The target is a PrcB C-terminal domain-containing protein from Gammaproteobacteria.

Target sequence: MLGKSSGAFIRAAASLCLLLSAAGCGLMKTVPEPEDVRISEVRRSIHCGTEQRHAALSYFPTPEDWLGWQADRGLQIVSADKLPDGPLLLLEMGQRRTGGYFIEPKPDATIDRDRVMWLAGEWTRPGKDRMVTQMLTSPCVLLSIPPRDYRGFRIIDQNEELRSSLDLS

Starting minibinder sequence: DNFEVIKLSIKRKGKIFNIRIDKDMSLPEGKVSVSIKVKDLEKDEIAGYQFIVPEKDVEELLKKFFKKVLG

Co-folded model of the target and the binder:
């Protein structure tokens, strides 16, 4: 350990300062904690204009984006004066041969560390007696969600099975 | 008569009935959607029922539905 008290000590001190600085920088770069948020239903419809059979998620950063989408599909699910400010999320079940299918998101969602919102919902099918309207439907629900820098969305059902996902990046 | 959504919840005979009546601009004029979710608490089962009826017929529809399911 030649120069042990002068050279090695100085390098050790400098290394410790660098480690402390890196640790401080790492602390300043902390990954966001998961966030529990409230979401609310704006409107539910049984005619959302899709012929696809699988579920889908669609994100609208502004109410104007939703109005454009609604108009492009020839729909009038909700009028402009009834829209809340902020972003919207549409959850579609897909086309069904009858009524009696519902999607009911829970009012709570979680935004994970990767900026992905996780929604949970209850997916309902017709009863065995099928007391339902015998017509094509495309159930959907439009949600008001908090403004965040989202990377994506996931919806799980009451059995914790993934029903749809959307990636924005 | 100026509602967009009416929601009712009824618990009877071991079942929870969640009733939702929607005025939906995608429906024919004067029609409403009546959606009934039934949770059977003993069987842990959920069933959906849905009807499109004139708004004036909603009360009669609900009376017939509950008579059939609970009677």
């Amino acid at each position: 350990m030649l120069g042990k008290s002068s050279g090695a000590f100085i390098r050790a001190a400098a290394s410790l300062c660098l480690l402390l600085s890196a640790a401080g920088c790492g602390l300043m770069k902390t990954v966001p904690e998961p966030e529990d948020v409230r979401i609310s239903e704006v409107r539910r419809s049984i005619h959302c204009g899709t012929e696809q059979r699988h579920a889908a998620l669609s994100y609208f950063p502004t109410p104007e984006d939703w109005l454009g989408w609604q108009a492009d599909r020839g729909l009038q699910i909700v009028s402009a004066d009834k829209l809340p400010d902020g972003p919207l999320l549409l959850l579609e079940m897909g086309q069904r041969r009858t009524g009696g299918y519902f999607i009911e998101p829970k009012p709570d969602a979680t935004i994970d560390r990767d900026r992905v919102m996780w929604l949970a919902g209850e997916w309902t099918r017709p009863g065995k007696d099928r007391m339902v309207t015998q017509m094509l439907t495309s159930p959907c629900v439009l949600l008001s969600i908090p403004p965040r820098d989202y990377r994506g969305f996931r919806i799980i059902d009451q059995n914790e099975e993934l029903r749809s996902s959307l990636d924005l990046s | 008569d100026n509602f967009e959504v009416i929601k009712l919840s009824i618990k009877r005979k071991g079942k929870i009935f969640n009733i939702r009546i929607d005025k939906d601009m995608s429906l024919p004029e004067g029609k409403v959607s009546v959606s009934i979710k039934v949770k059977d608490l003993e069987k842990d089962e959920i069933a959906g029922y849905q009807f499109i009826v004139p708004e004036k017929d909603v009360e009669e529809l609900l009376k017939k539905f509950f008579k059939k399911v609970l009677g």

All structures and effects on binding described here are computed predictions, and none has been measured.

## Variant 1: G48Q

G48Q, in the binder's fourth strand, is predicted to be severely damaging. The glycine makes backbone hydrogen bonds with target R125 and G127, whereas the glutamine variant cannot be placed reliably on the target. Such close backbone pairing probably leaves little room for a side chain. The starting sequence remains the working design.

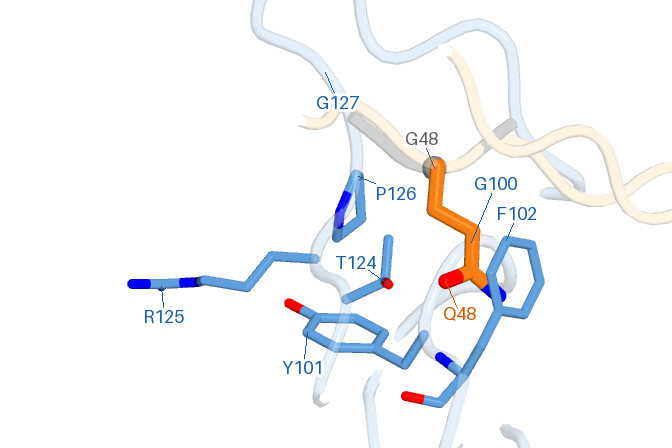
G48Q overlaid on the earlier design's pose near target R125 and G127, with the old side chain gray, the new one orange and target residues blue. In every panel, a dashed line is a polar contact in that particular model; the discussion ignores those that don't recur across predictions.

## Variant 2: F65Y

In the binder's helix, F65Y is predicted to be tolerated. Either ring rests against target M131, and the added hydroxyl finds no partner on the target. Binder D24 gains a hydrogen bond to the backbone of target I46, but with no net benefit, F65 stays.

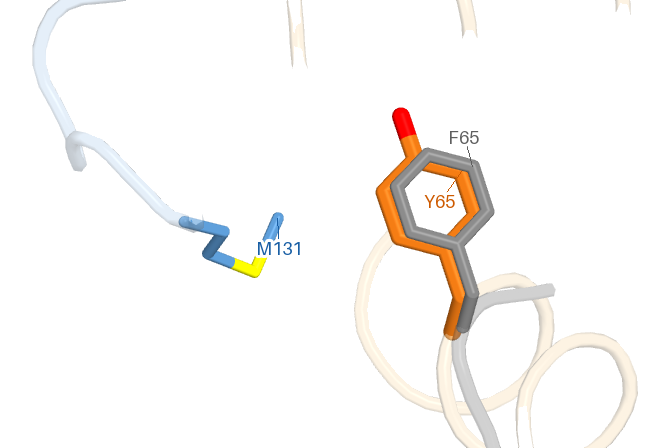
F65Y beside target M131.

## Variant 3: F51Y

The fourth-strand substitution F51Y is computed to be neutral. Tyrosine keeps the packing on target M131 and adds a hydrogen bond to its backbone, while neighboring binder Q50 loses its own backbone bond to M131. The two changes may cancel, and the substitution is not kept.

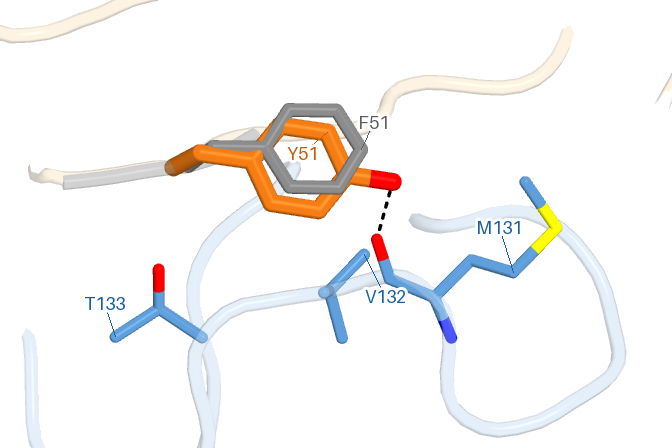
F51Y with target M131, V132 and T133.

## Variant 4: R20K

R20K, in the second strand, is expected to reduce affinity. Arginine forms a salt bridge with target E41 and lies against target R44 despite their like charges. Lysine loses both contacts but stays near R44, so it seems to bear the repulsion without compensation. Binder E4 also loses its salt bridge to target R43, and R20 is retained.

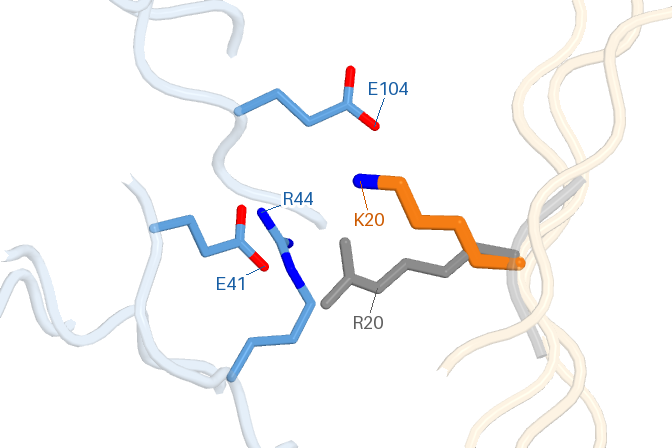
R20K among target E41, R44 and E104.

## Variant 5: K39R

K39R, in the third strand, brings a predicted gain. The lysine has no lasting contact with the target, but arginine forms a salt bridge with target E122. Its longer reach and broad guanidinium group probably make that carboxylate easier to engage. This variant becomes the working design.

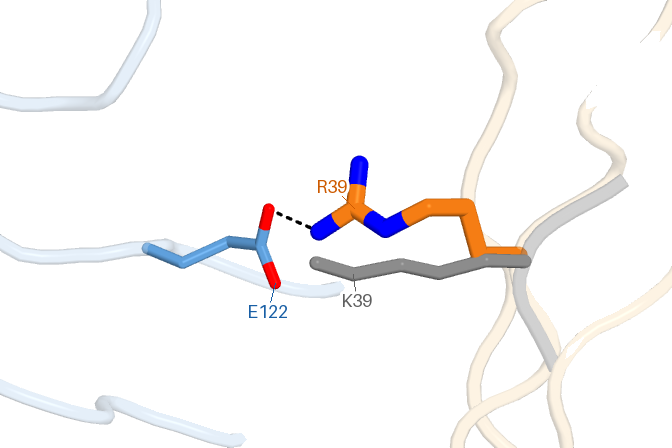
K39R near target E122.

## Variant 6: S33I

Earlier in the same strand, S33I leaves predicted binding essentially unchanged. Serine makes no consistent target contact, while isoleucine touches target I46, and the backbone of binder K23 gains a hydrogen bond to target R43. These additions apparently count for little, and S33 stays.

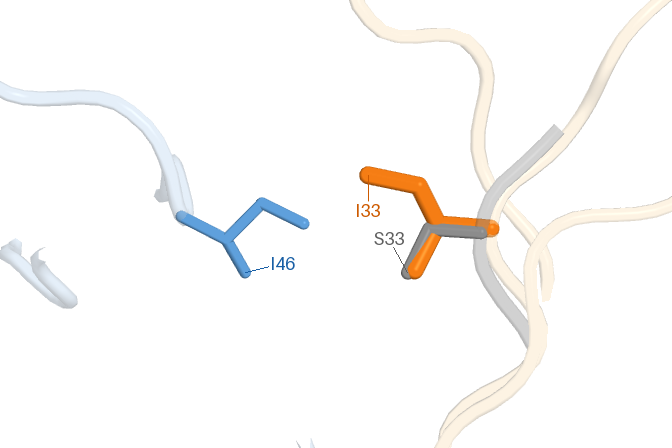
S33I next to target I46.

## Variant 7: I46E

Substituting the binder's own I46, in the fourth strand, with glutamate (I46E) is computed to be unfavorable. Isoleucine packs against target E122 and T124. Glutamate gives up that packing and brings a negative charge close to E122, a likely source of repulsion. Binder Q50 also loses its backbone bond to target M131. The working design keeps isoleucine.

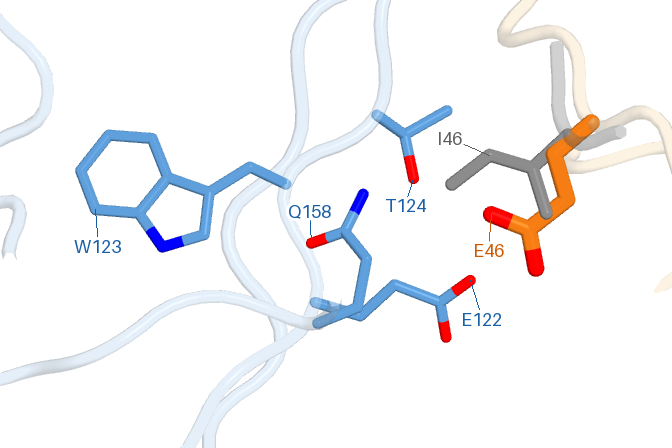
Binder I46E with target E122, W123 and T124.

## Variant 8: K37R

The third-strand substitution K37R is predicted to be advantageous. Arginine preserves the lysine's salt bridges to target E104 and E122 and its packing on F102 and E104, though not its packing on E122 and T124. Elsewhere, binder K23 and D24 gain hydrogen bonds to target R43 and I46, respectively.

Those bonds have also appeared in neutral variants, so the benefit may come instead from guanidinium spanning the two carboxylates more effectively. K37R joins K39R in the working design.

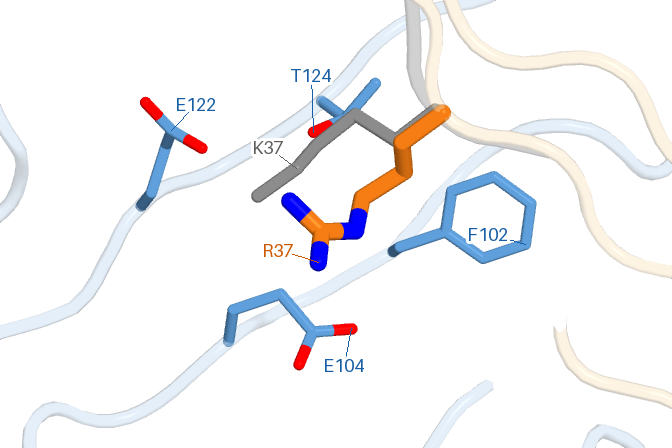
K37R among target F102, E104, E122 and T124.

## Variant 9: G48K

G48K gives a large predicted loss. In place of the glycine's fourth-strand backbone pairing with target R125 and G127, there is no dependable binding arrangement. Lysine fares like glutamine despite its charge, which suggests that the difficulty is having a side chain here at all. G48 is retained.

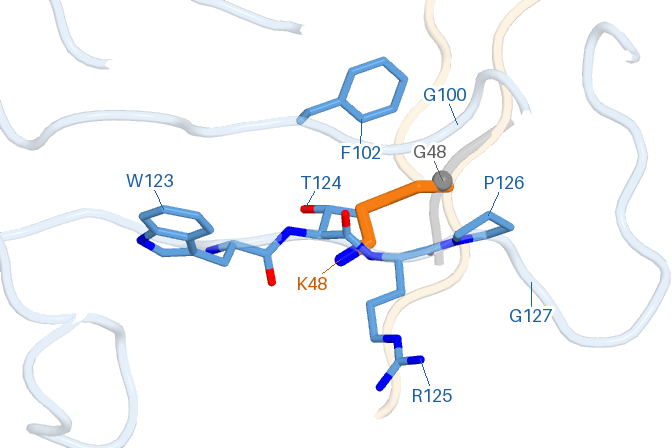
G48K overlaid on the earlier design's pose near target R125, P126 and G127.

## Variant 10: L27W

L27W, in the loop between the second and third strands, is expected to reduce affinity. Leucine sits against target I46, and tryptophan reaches both I46 and H47, while binder K23 loses its backbone bond to target R43. The bulky indole may displace the loop, so that more contact does not mean a better fit. L27 stays.

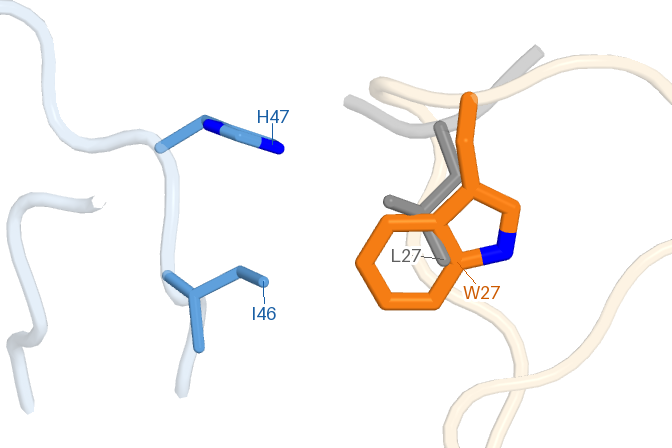
L27W beside target I46 and H47.

## Variant 11: R37Y

R37Y is computed to be strongly unfavorable. Tyrosine hydrogen-bonds to target E122 and packs on E122 and T124, but it forfeits the arginine's salt bridges to E104 and E122 and its contact with F102. A neutral ring appears to be a poor match for this acidic patch, so the working design keeps R37.

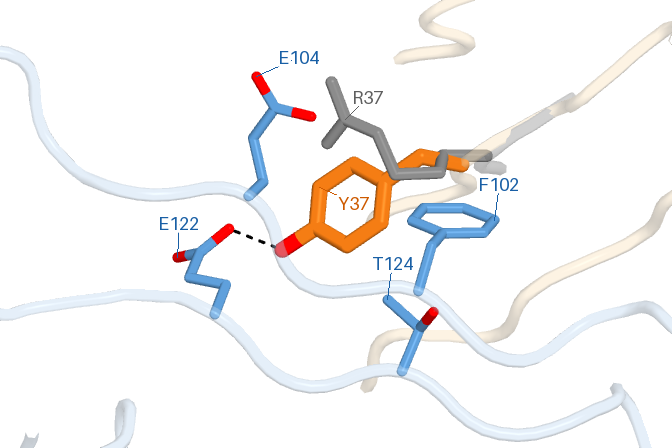
R37Y with target F102, E104, E122 and T124.

## Variant 12: S35G

For S35G, in the third strand, the prediction is a gain. Serine packs against target F102, whereas glycine only grazes it, and binder R37 picks up contact with target T124. Removing the side chain may let the strand settle closer, but the contacts alone do not explain the result. The substitution is carried forward alongside K37R and K39R.

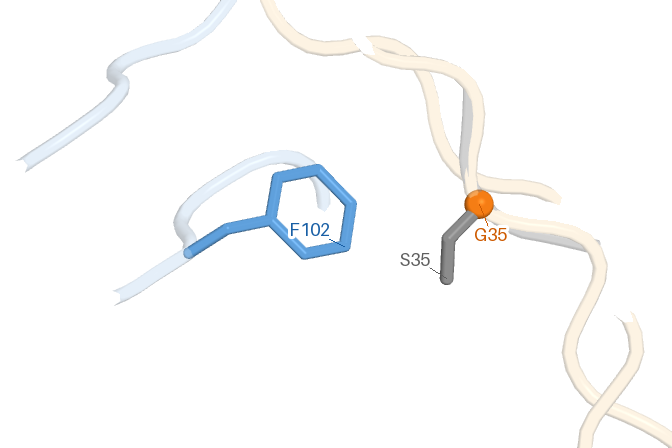
S35G facing target F102.

## Variant 13: E4Y

E4Y, in a loop near the binder's N-terminus, is predicted to be damaging. Glutamate forms salt bridges with target R43 and K82, while tyrosine holds no persistent contact. Binder D22 and K23 also lose their links to R43, and D24 its hydrogen bond to target S45. The negative charge probably steadies this whole edge of the interface, and E4 is retained.

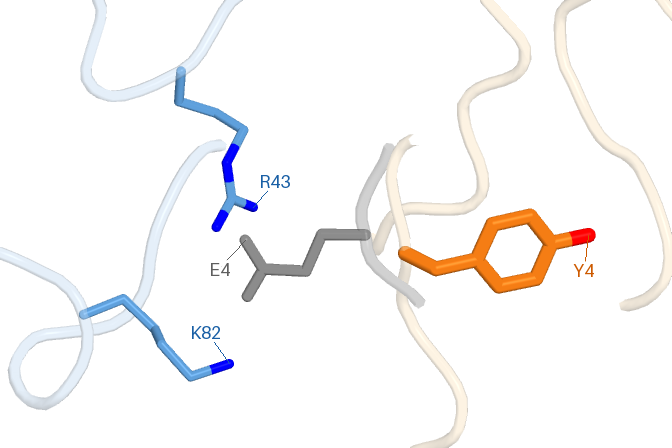
E4Y near target R43 and K82.

## Variant 14: Q50E

In the fourth strand, Q50E is predicted to be tolerated. Like glutamine, glutamate packs on target G99 and F102, hydrogen-bonds to the backbone of G100, and pairs through its own backbone with M131 and T133. Shape and backbone pairing seem to matter more here than charge. The working design is unchanged.

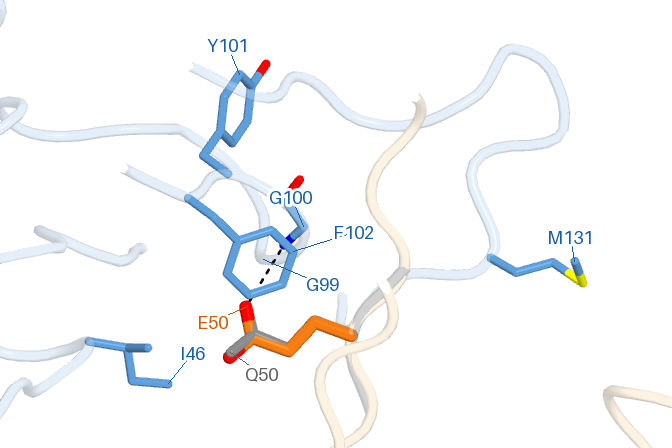
Q50E among target G99, G100, F102 and M131.

## Variant 15: R20I

R20I has little effect on predicted binding. Isoleucine only brushes target R44 and E104 and gives up the salt bridge to E41, but it also removes a positive charge from beside target R43 and R44. Binder K7 now pairs with E41 instead. That relief and replacement may explain why isoleucine is tolerated where lysine is not. R20 stays.

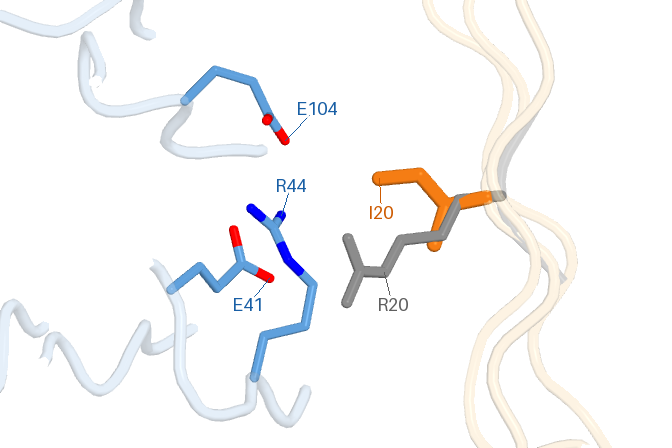
R20I with target E41, R44 and E104.

## Variant 16: L27N

The loop substitution L27N is expected to reduce affinity sharply. Leucine packs on target I46, but with asparagine no trustworthy complex emerges. Together with L27W, this suggests that the position needs a hydrophobic side chain of moderate size, perhaps to shape the loop as well as to cover I46. Leucine is kept.

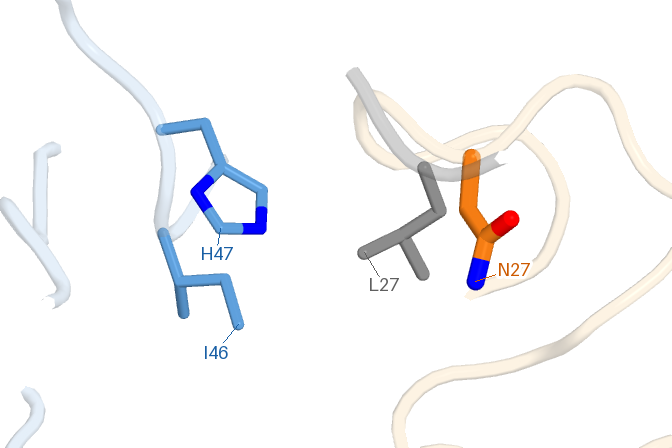
L27N beside target I46 and H47.

## Variant 17: F51L

F51L is computed to be neither favorable nor unfavorable. Leucine maintains the fourth strand's packing on target M131 and adds V132, while binder I52 gains contact with target I46. Since phenylalanine, tyrosine and leucine perform alike, nonpolar bulk seems sufficient and a ring optional. The substitution is not adopted.

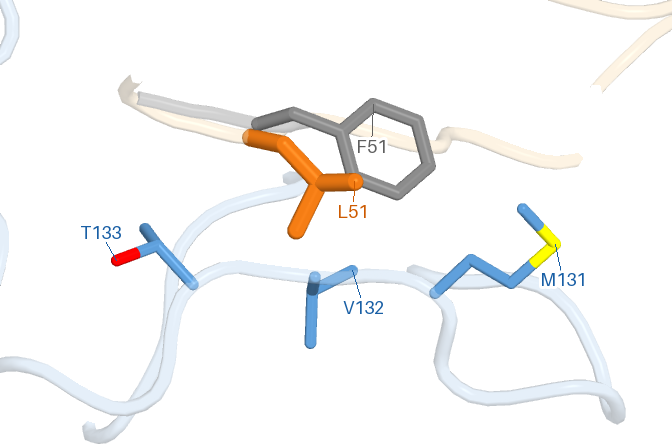
F51L with target M131, V132 and T133.

## Variant 18: G48N

With G48N, the predicted loss is large. The glycine's backbone bonds to target R125 and G127 give way to a complex too uncertain to interpret. Asparagine is shorter than glutamine or lysine yet fares similarly, pointing to a lack of space or to a backbone conformation that favors glycine. G48 stays.

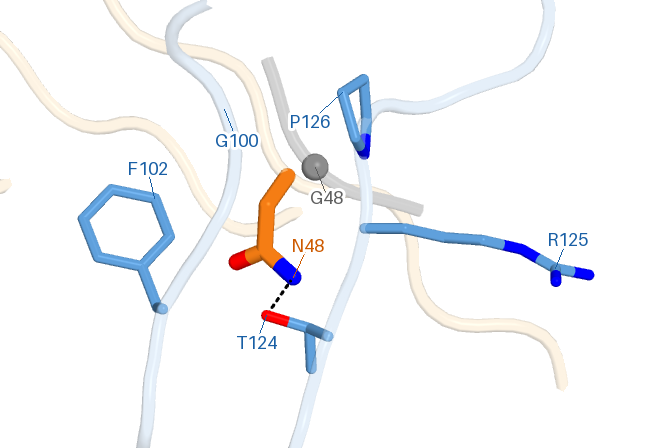
G48N near target T124, R125 and P126.

## What this target wants

The best design overall combines S35G, K37R and K39R. It is predicted to bind far better than the starting design, with a confidently modelled interface.

Final sequence: DNFEVIKLSIKRKGKIFNIRIDKDMSLPEGKVSVGIRVRDLEKDEIAGYQFIVPEKDVEELLKKFFKKVLG

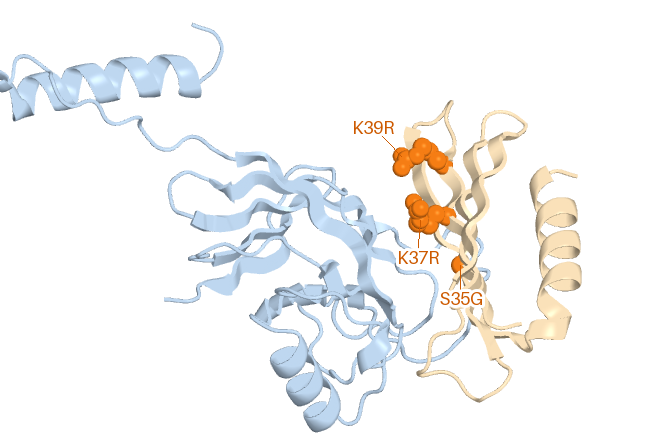
The final complex, with the target pale blue, the binder pale orange and the positions that differ from the start shown as orange spheres.

The predictions favor a fourth strand that pairs closely with the target's backbone, through binder G48 at target R125 and G127 and binder Q50 at M131 and T133. Position 48 should remain glycine, as every replacement tried is severely damaging in the models. The packing around target M131 is more forgiving, accepting phenylalanine, tyrosine or leucine at binder position 51 and phenylalanine or tyrosine at 65. Position 50 takes glutamine or glutamate.

Facing target E104 and E122, the predictions favor arginine at binder positions 37 and 39, with glycine nearby at 35 against target F102. They disfavor tyrosine at 37 and an acid in place of the binder's nonpolar I46. Opposite the basic target residues R43 and K82, they favor keeping binder E4. Position 20 accepts arginine or isoleucine, but lysine is best avoided.

At target I46, the predicted preference is for leucine at binder position 27 over either a bulky ring or a small polar side chain. Added contact alone, as with S33I or L27W, brings no predicted gain.